Q: What surface does the binder cover on this thiol-disulfide oxidoreductase from Rhodobacterales?

The target is: MTTRILFNEDCPICNAEICHYQKYAEANDIELYFDQLGKADLSVYGVNKDQAAKRLHVISDGKILHGLPAFRAIWTLMPRYKLLAIVTNIPVIREIATFTYDKILAPILYKSHLRRQAKKAKQT

The starting 72-residue minibinder is: DKDLESIIELLTTFQGGMVMDIQDIKQDMKDNEGKDDALQEEDEMDVKILIMIMEIIDEIKYILRQIIKANK

Here is the predicted structure of the unmutated complex.
């Protein structure tokens, strides 16, 4: 039915990747809705701003997904990226990718988010 | 081949974002030099980890390019 994506527009990595997906979806008439963390109604995703900054969140078929499953939901809808969804769901690869994202990459990106927020607070 | 080229593009975009994040961390380390040794150690580790991930991505991109060459 409808797929919605909640992304952190202040994260250079997240913003660049999601903008790339947005352009692909528009060029191929794929119905995706993109919500920015700073503007969206986070209650729809069942999270607060802090939780939204920690992980990518996706609503797919009425289910709220986060982390690697959220990325796979997006990739499955995009023919050129469907291979990523398949490969990252293969046992062993799935566990490694999930661990790398959840325990290594996401914490570093979240810490970078906090650094950017602290910088903005100092401007007052 | 198109799918593989698109994946290479995606990985390149991801690396660009990582470079920006590394630069932000290094600037923060420079701004806080001499203030908190524990924070400096955490930031140094984060930079090393991000660089390591970038190197792995470079290897993945190289492999994907070799596959594309083999199919031509």
């Amino acid at each position: 039915m409808t797929t919605r994506i909640l992304f952190n527009e202040d994260c250079p990595i997240c913003n660049a990747e999601i903008c790339h997906y947005q352009k692909y979806a528009e060029a191929n008439d794929i119905e995706l809705y993109f919500d920015q963390l700073g503007k969206a109604d986070l209650s729809v995703y069942g999270v607060n701003k802090d939780q939204a900054a920690k992980r990518l969140h996706v609503i797919s078929d009425g289910k709220i997904l986060h982390g690697l499953p959220a990325f796979r939901a997006i990739w499955t809808l995009m023919p050129r990226y469907k291979l990523l969804a398949i490969v990252t769901n293969i046992p062993v690869i799935r566990e490694i990718a999930t661990f790398t994202y959840d325990k290594i990459l996401a914490p570093i990106l979240y810490k970078s988010h906090l650094r950017r927020q602290a910088k903005k607070a100092k401007q007052t | 081949d198109k799918d593989l080229e698109s994946i290479i593009e995606l990985l390149t975009t991801f690396q660009g974002g990582m470079v920006m994040d590394i630069q932000d961390i290094k600037q923060d380390m420079k701004d806080n030099e001499g203030k908190d040794d524990a924070l400096q150690e955490e930031d140094e580790m984060d930079v090393k980890i991000l660089i390591m991930i970038m190197e792995i991505i470079d290897e993945i991109k190289y492999i994907l390019r070799q596959i594309i060459k083999a199919n031509k």

A: Two binder helices cover a mostly helical surface, including the target's P12 to Y21, R80 to L84, and L105 to R116. Nothing here has been made or measured; structures and outcomes alike are predictions. Each variant alters the best binder so far, the incumbent, and is compared with it.

Q: So if I introduce D21K, does binding go down?

A: Yes, predicted binding drops. On the binder's first helix, D21 hydrogen-bonds to target S112 and forms a salt bridge with R116. The variant has no reliable pose, perhaps because lysine repels that arginine. D21 stays.

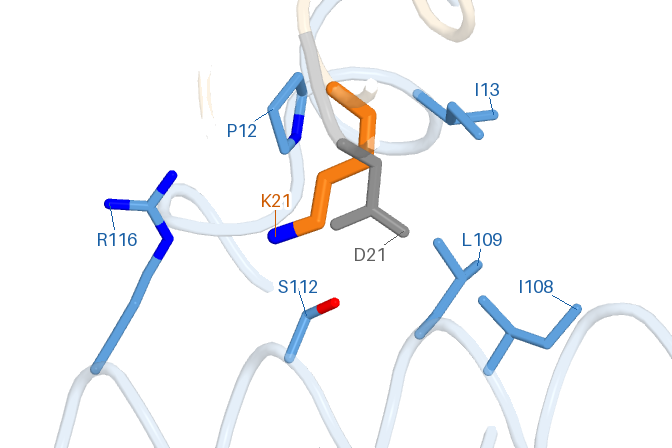
D21K near target S112 and R116, with the old side chain gray, the new one orange and target residues blue. Throughout, dashed lines are the polar contacts of just the one model drawn; the discussion ignores those that don't recur across predictions.

Q: How does L10Y with M18F fare against the incumbent?

A: About equally in the predictions, so neither is kept. In the first helix, Y10 retains target E17 but trades Y21 and Y81 for H20, while F18 rests against target I13 as methionine does. Binder I49 gains a contact, but D3 and S6 lose theirs, so gains and losses may cancel.

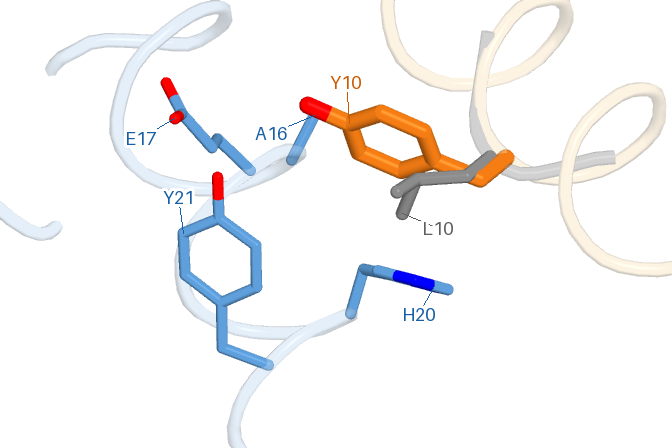
L10Y near target E17, H20 and Y21, with the old binder laid onto the new pose.

Q: I would like to know how L50I compares in affinity.

A: It is predicted to fall short and is dropped. L50, on the second helix, lies against target I108, and isoleucine leaves the binder without a dependable placement. Both are hydrophobic, which suggests that shape matters here.

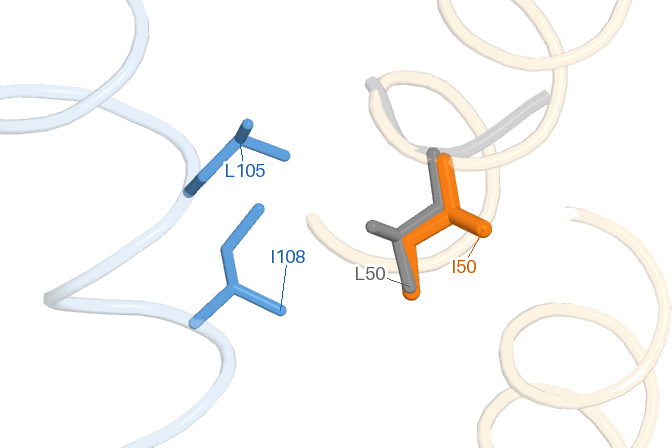
L50I beside target L105 and I108.

Q: Does F14I with D24E sacrifice binding strength?

A: No, predicted strength improves, and both substitutions enter the incumbent. In the first helix, I14 still touches target E17 but gives up phenylalanine's contacts with I13 and L105 and a backbone hydrogen bond to E17. Binder D24 only grazes target R116, whereas the longer E24 forms a salt bridge. That reach may help, though neither change is isolated.

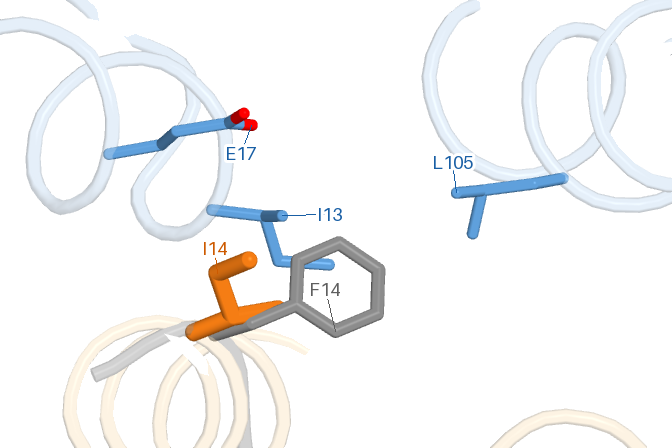
F14I among target I13, E17 and L105.

Q: If I introduce D21Q, does binding go down?

A: No, predicted binding rises sharply, and Q21 is kept. It preserves the hydrogen bond to target S112, replaces the R116 salt bridge with a hydrogen bond, and adds packing against P12, I13 and L109. A longer, neutral side chain seems to suit this boundary between polar and hydrophobic surface.

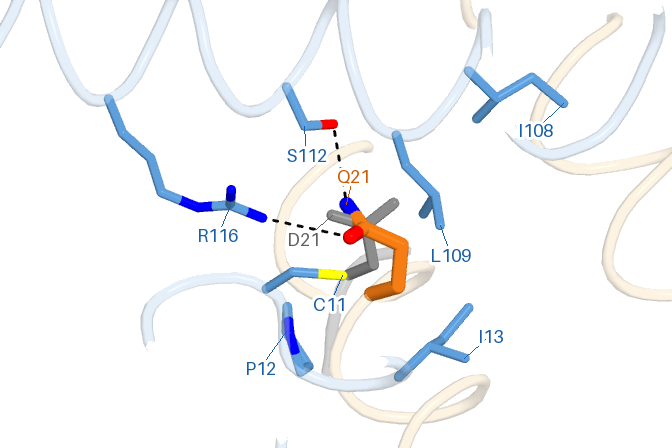
D21Q among target P12, I13, L109, S112 and R116.

Q: Briefly, how does D3F fare?

A: Worse, by prediction, so D3 remains. Near the start of the first helix, aspartate forms a salt bridge with target R80, while phenylalanine contacts L83 instead. The hydrophobic contact apparently fails to repay the lost charge pair.

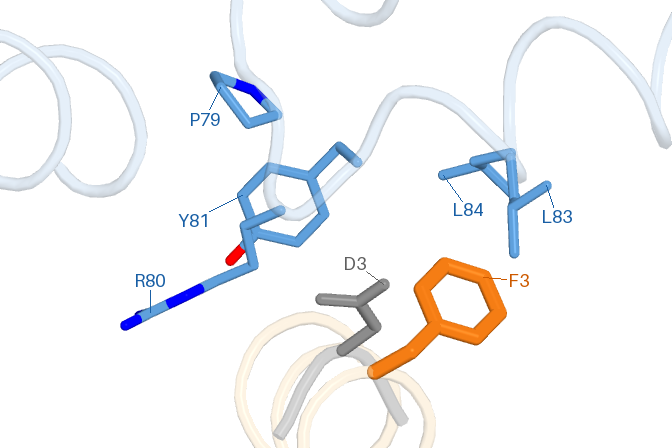
D3F near target R80 and L83.

Q: How does D43M compare with the incumbent in affinity?

A: It is predicted to outperform it and takes its place. On the second helix, D43 has salt bridges to target K111 and R115; methionine instead lies against R115, plausibly along its hydrocarbon stem. Binder D31 gains a salt bridge to target K119 and binder E42 packs against K111, which may contribute, although binder Q21 loses its hydrogen bond to R116.

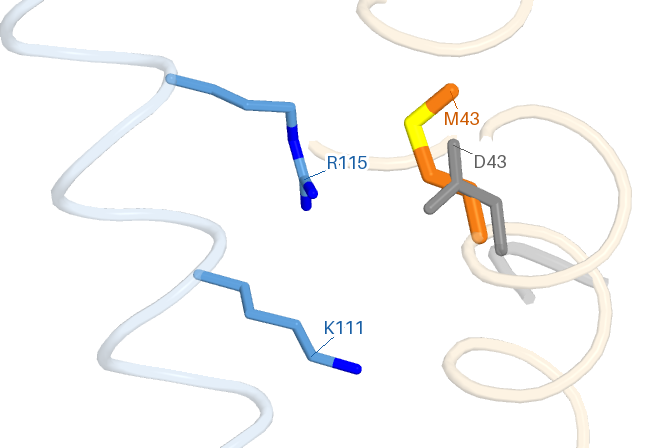
D43M beside target K111 and R115.

Q: Does E24W with I53Y sacrifice strength?

A: Yes, modelled strength falls, and both are discarded. W24 contacts target P12 and R116 but forfeits the salt bridge. On the second helix, I53 scarcely reaches target I104, while Y53 packs against I104 and L105 and hydrogen-bonds to the T100 backbone. Binder T13 also loses its hydrogen bond to target H20. The polar losses may outweigh the gains, but neither substitution can be blamed alone.

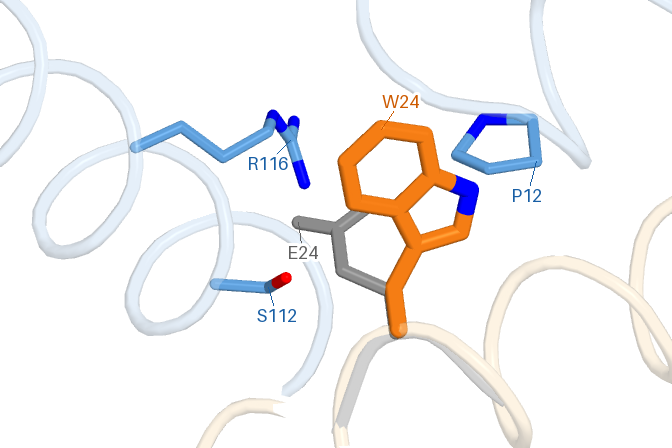
E24W near target P12, S112 and R116.

Q: So if I introduce L10V and D46W, does binding go down?

A: No, predicted binding holds steady, and the incumbent stands. V10 keeps leucine's contacts with target H20, Y21 and Y81. On the second helix, W46 still meets target I108 and exchanges aspartate's K111 salt bridge for packing, possibly an even trade.

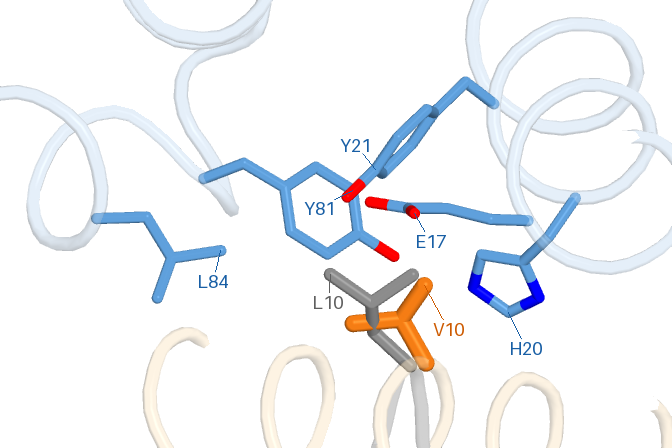
L10V among target H20, Y21 and Y81.

Q: How does G17L fare?

A: Far worse in the predictions, so glycine stays. This first-helix position lightly brushes target P12, I13 and A16. Leucine presses against target I13 and E17, while binder K2 and D3 lose their hold on target R80. The added bulk probably shifts the helix.

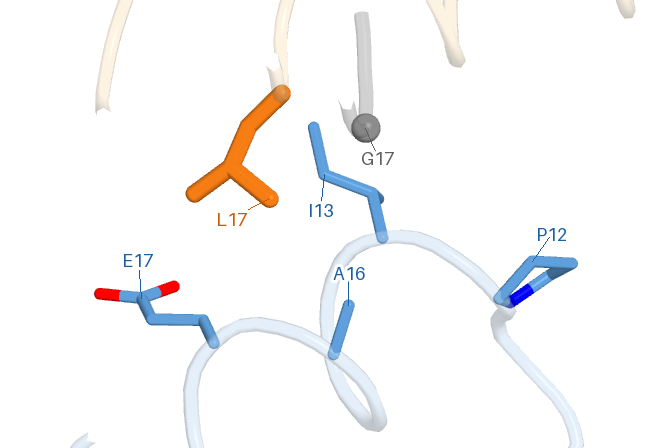
G17L facing target P12, I13, A16 and E17.

Q: I would like to know how E42Q compares in affinity.

A: Its predicted affinity closely matches the incumbent's, and it is not adopted. This second-helix residue loses its salt bridge to target K111 but still lies against it, suggesting that the charge pair adds little.

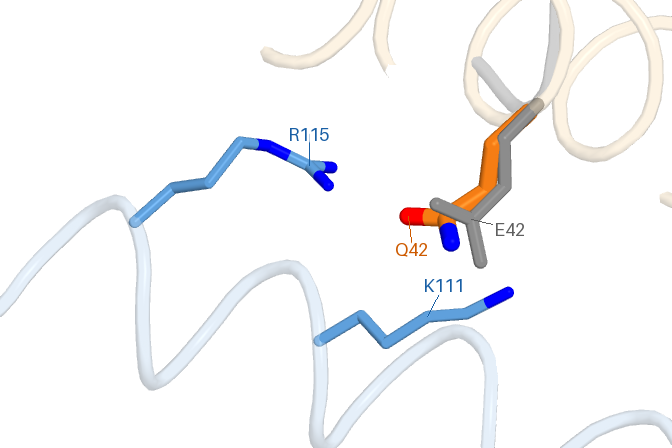
E42Q near target K111 and R115.

Q: Does D1S sacrifice binding strength?

A: No, computed strength improves, and S1 is carried forward. Neither residue makes a lasting target contact from the binder's N-terminal loop, so the contacts do not explain the gain.

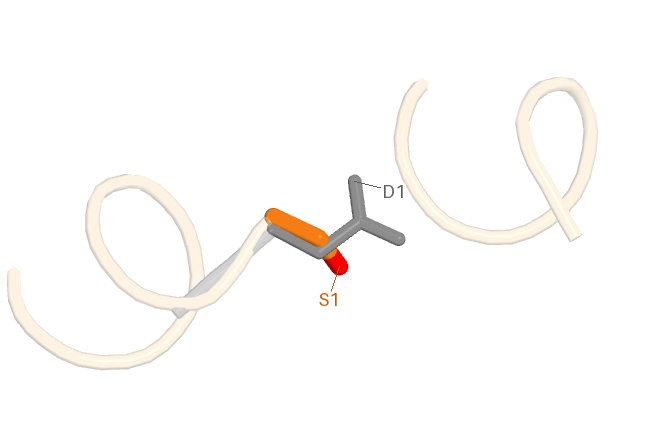
D1S, with no target residue close enough to draw.

Q: If I introduce D28K, does binding go down?

A: Yes, predicted binding drops steeply, so D28 stays. From the first helix, aspartate forms salt bridges with target R115 and K119. Lysine yields no trustworthy pose, probably because it brings positive charge to an already positive patch.

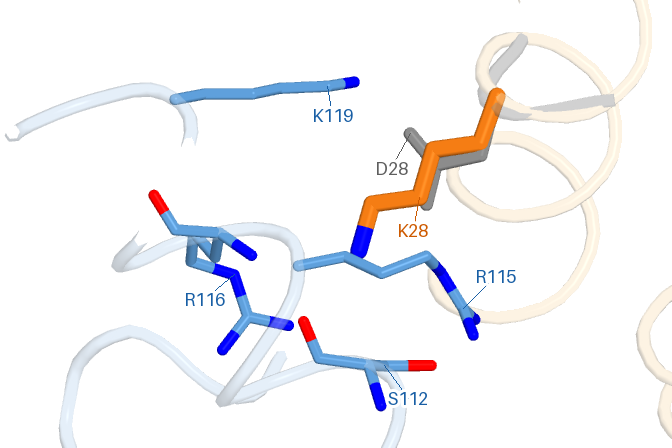
D28K near target R115 and K119, with the variant laid onto the earlier design's pose.

Q: How does E33K fare?

A: About equally, by prediction, and it is not kept. Neither side chain steadily touches the target from this binder loop, which may be why the charge reversal is tolerated.

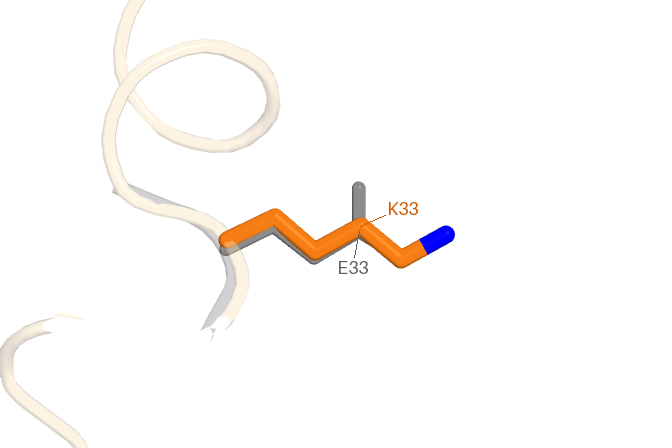
E33K, with no target residue near enough to show.

Q: How does K2Y with D28Q compare in affinity?

A: It is predicted to match the incumbent closely, so neither is retained. Early in the first helix, K2 sits near the like charge of target R80, whereas Y2 contacts target L83. Q28 loses both salt bridges but keeps packing against target R115 and hydrogen-bonds to it and S112. Those bonds may compensate, or the two substitutions may offset each other.

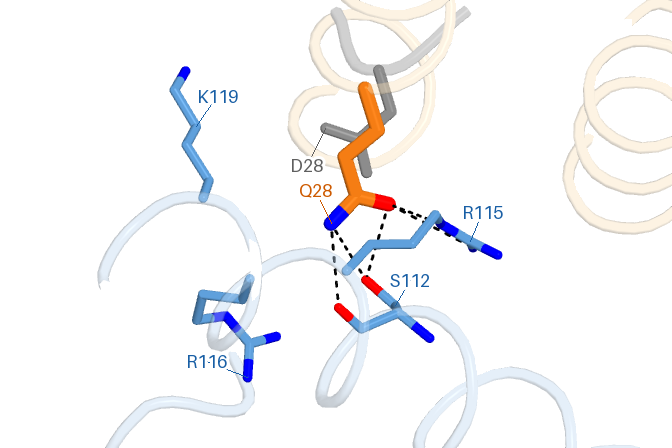
D28Q among target S112, R115 and K119.

Q: Does M18K sacrifice strength?

A: Yes, the predicted loss is large, and M18 stays. Methionine rests on target I13 from the first helix, while lysine only skims I13 and L105. Binder D3 also loses its salt bridge to target R80. A charge is probably costly on this hydrophobic patch.

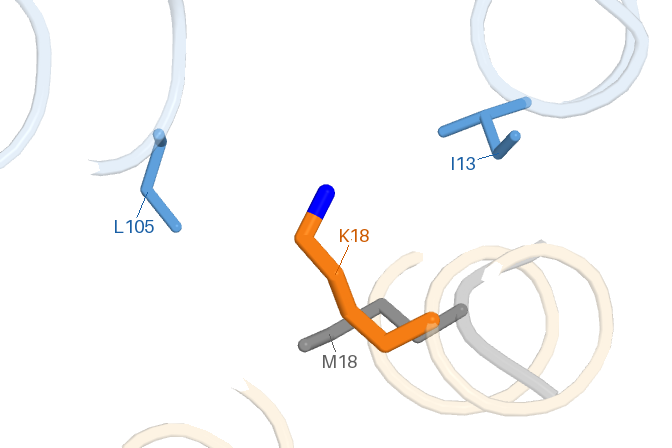
M18K beside target I13 and L105.

Q: So if I introduce I14V, does binding go down?

A: No, it is expected to hold steady, and I14 remains. Both side chains contact target E17, so isoleucine's extra carbon seems to matter little.

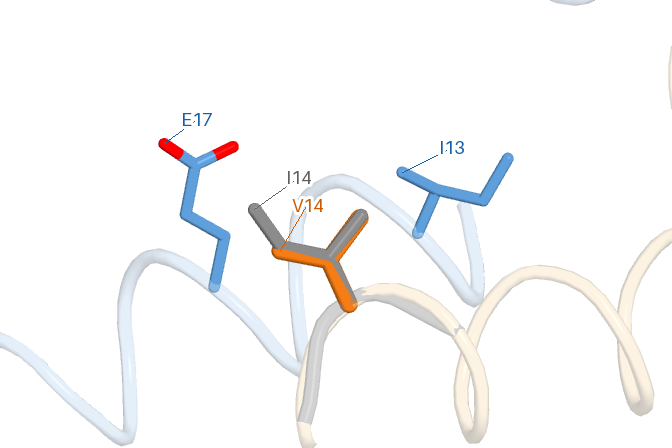
I14V near target I13 and E17.

Q: Which design is best overall?

A: The incumbent carrying D1S, F14I, D21Q, D24E and D43M, which is predicted to bind far better than the start.

Its sequence is: SKDLESIIELLTTIQGGMVMQIQEIKQDMKDNEGKDDALQEEMEMDVKILIMIMEIIDEIKYILRQIIKANK

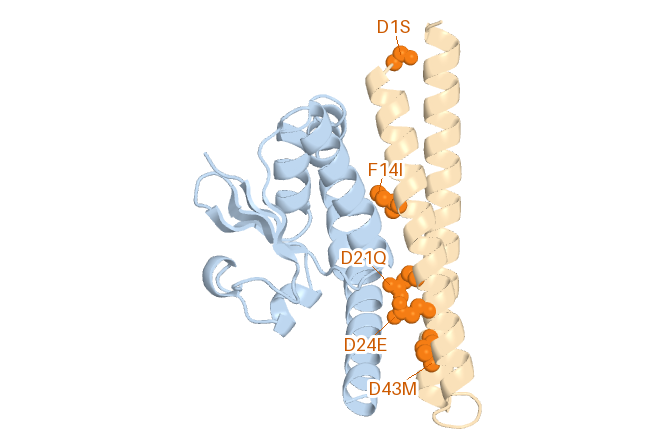
The final complex, with the target pale blue, the binder pale orange and side chains that differ from the start as orange spheres.

Q: What does this target want from a binder?

A: Around target P12 and I13, the predictions favor tiny glycine at binder position 17, a hydrophobic residue at 18, and glutamine at 21, which both packs and hydrogen-bonds. On the second helix, they favor leucine at 50 against target I108 and methionine at 43 against R115.

Opposite the target's positive residues, they favor binder D3 facing R80 and an acid, or possibly glutamine, at 28 facing R115. Binder E24, facing R116, is favored together with I14. Serine is preferred at position 1 for no evident reason, while 10, 14, 33, 42 and 46 appear to allow some variation.

The predictions argue against lysine at binder positions 18, 21 and 28, bulk at 17, isoleucine at 50, phenylalanine at 3, and the pairing of W24 with Y53.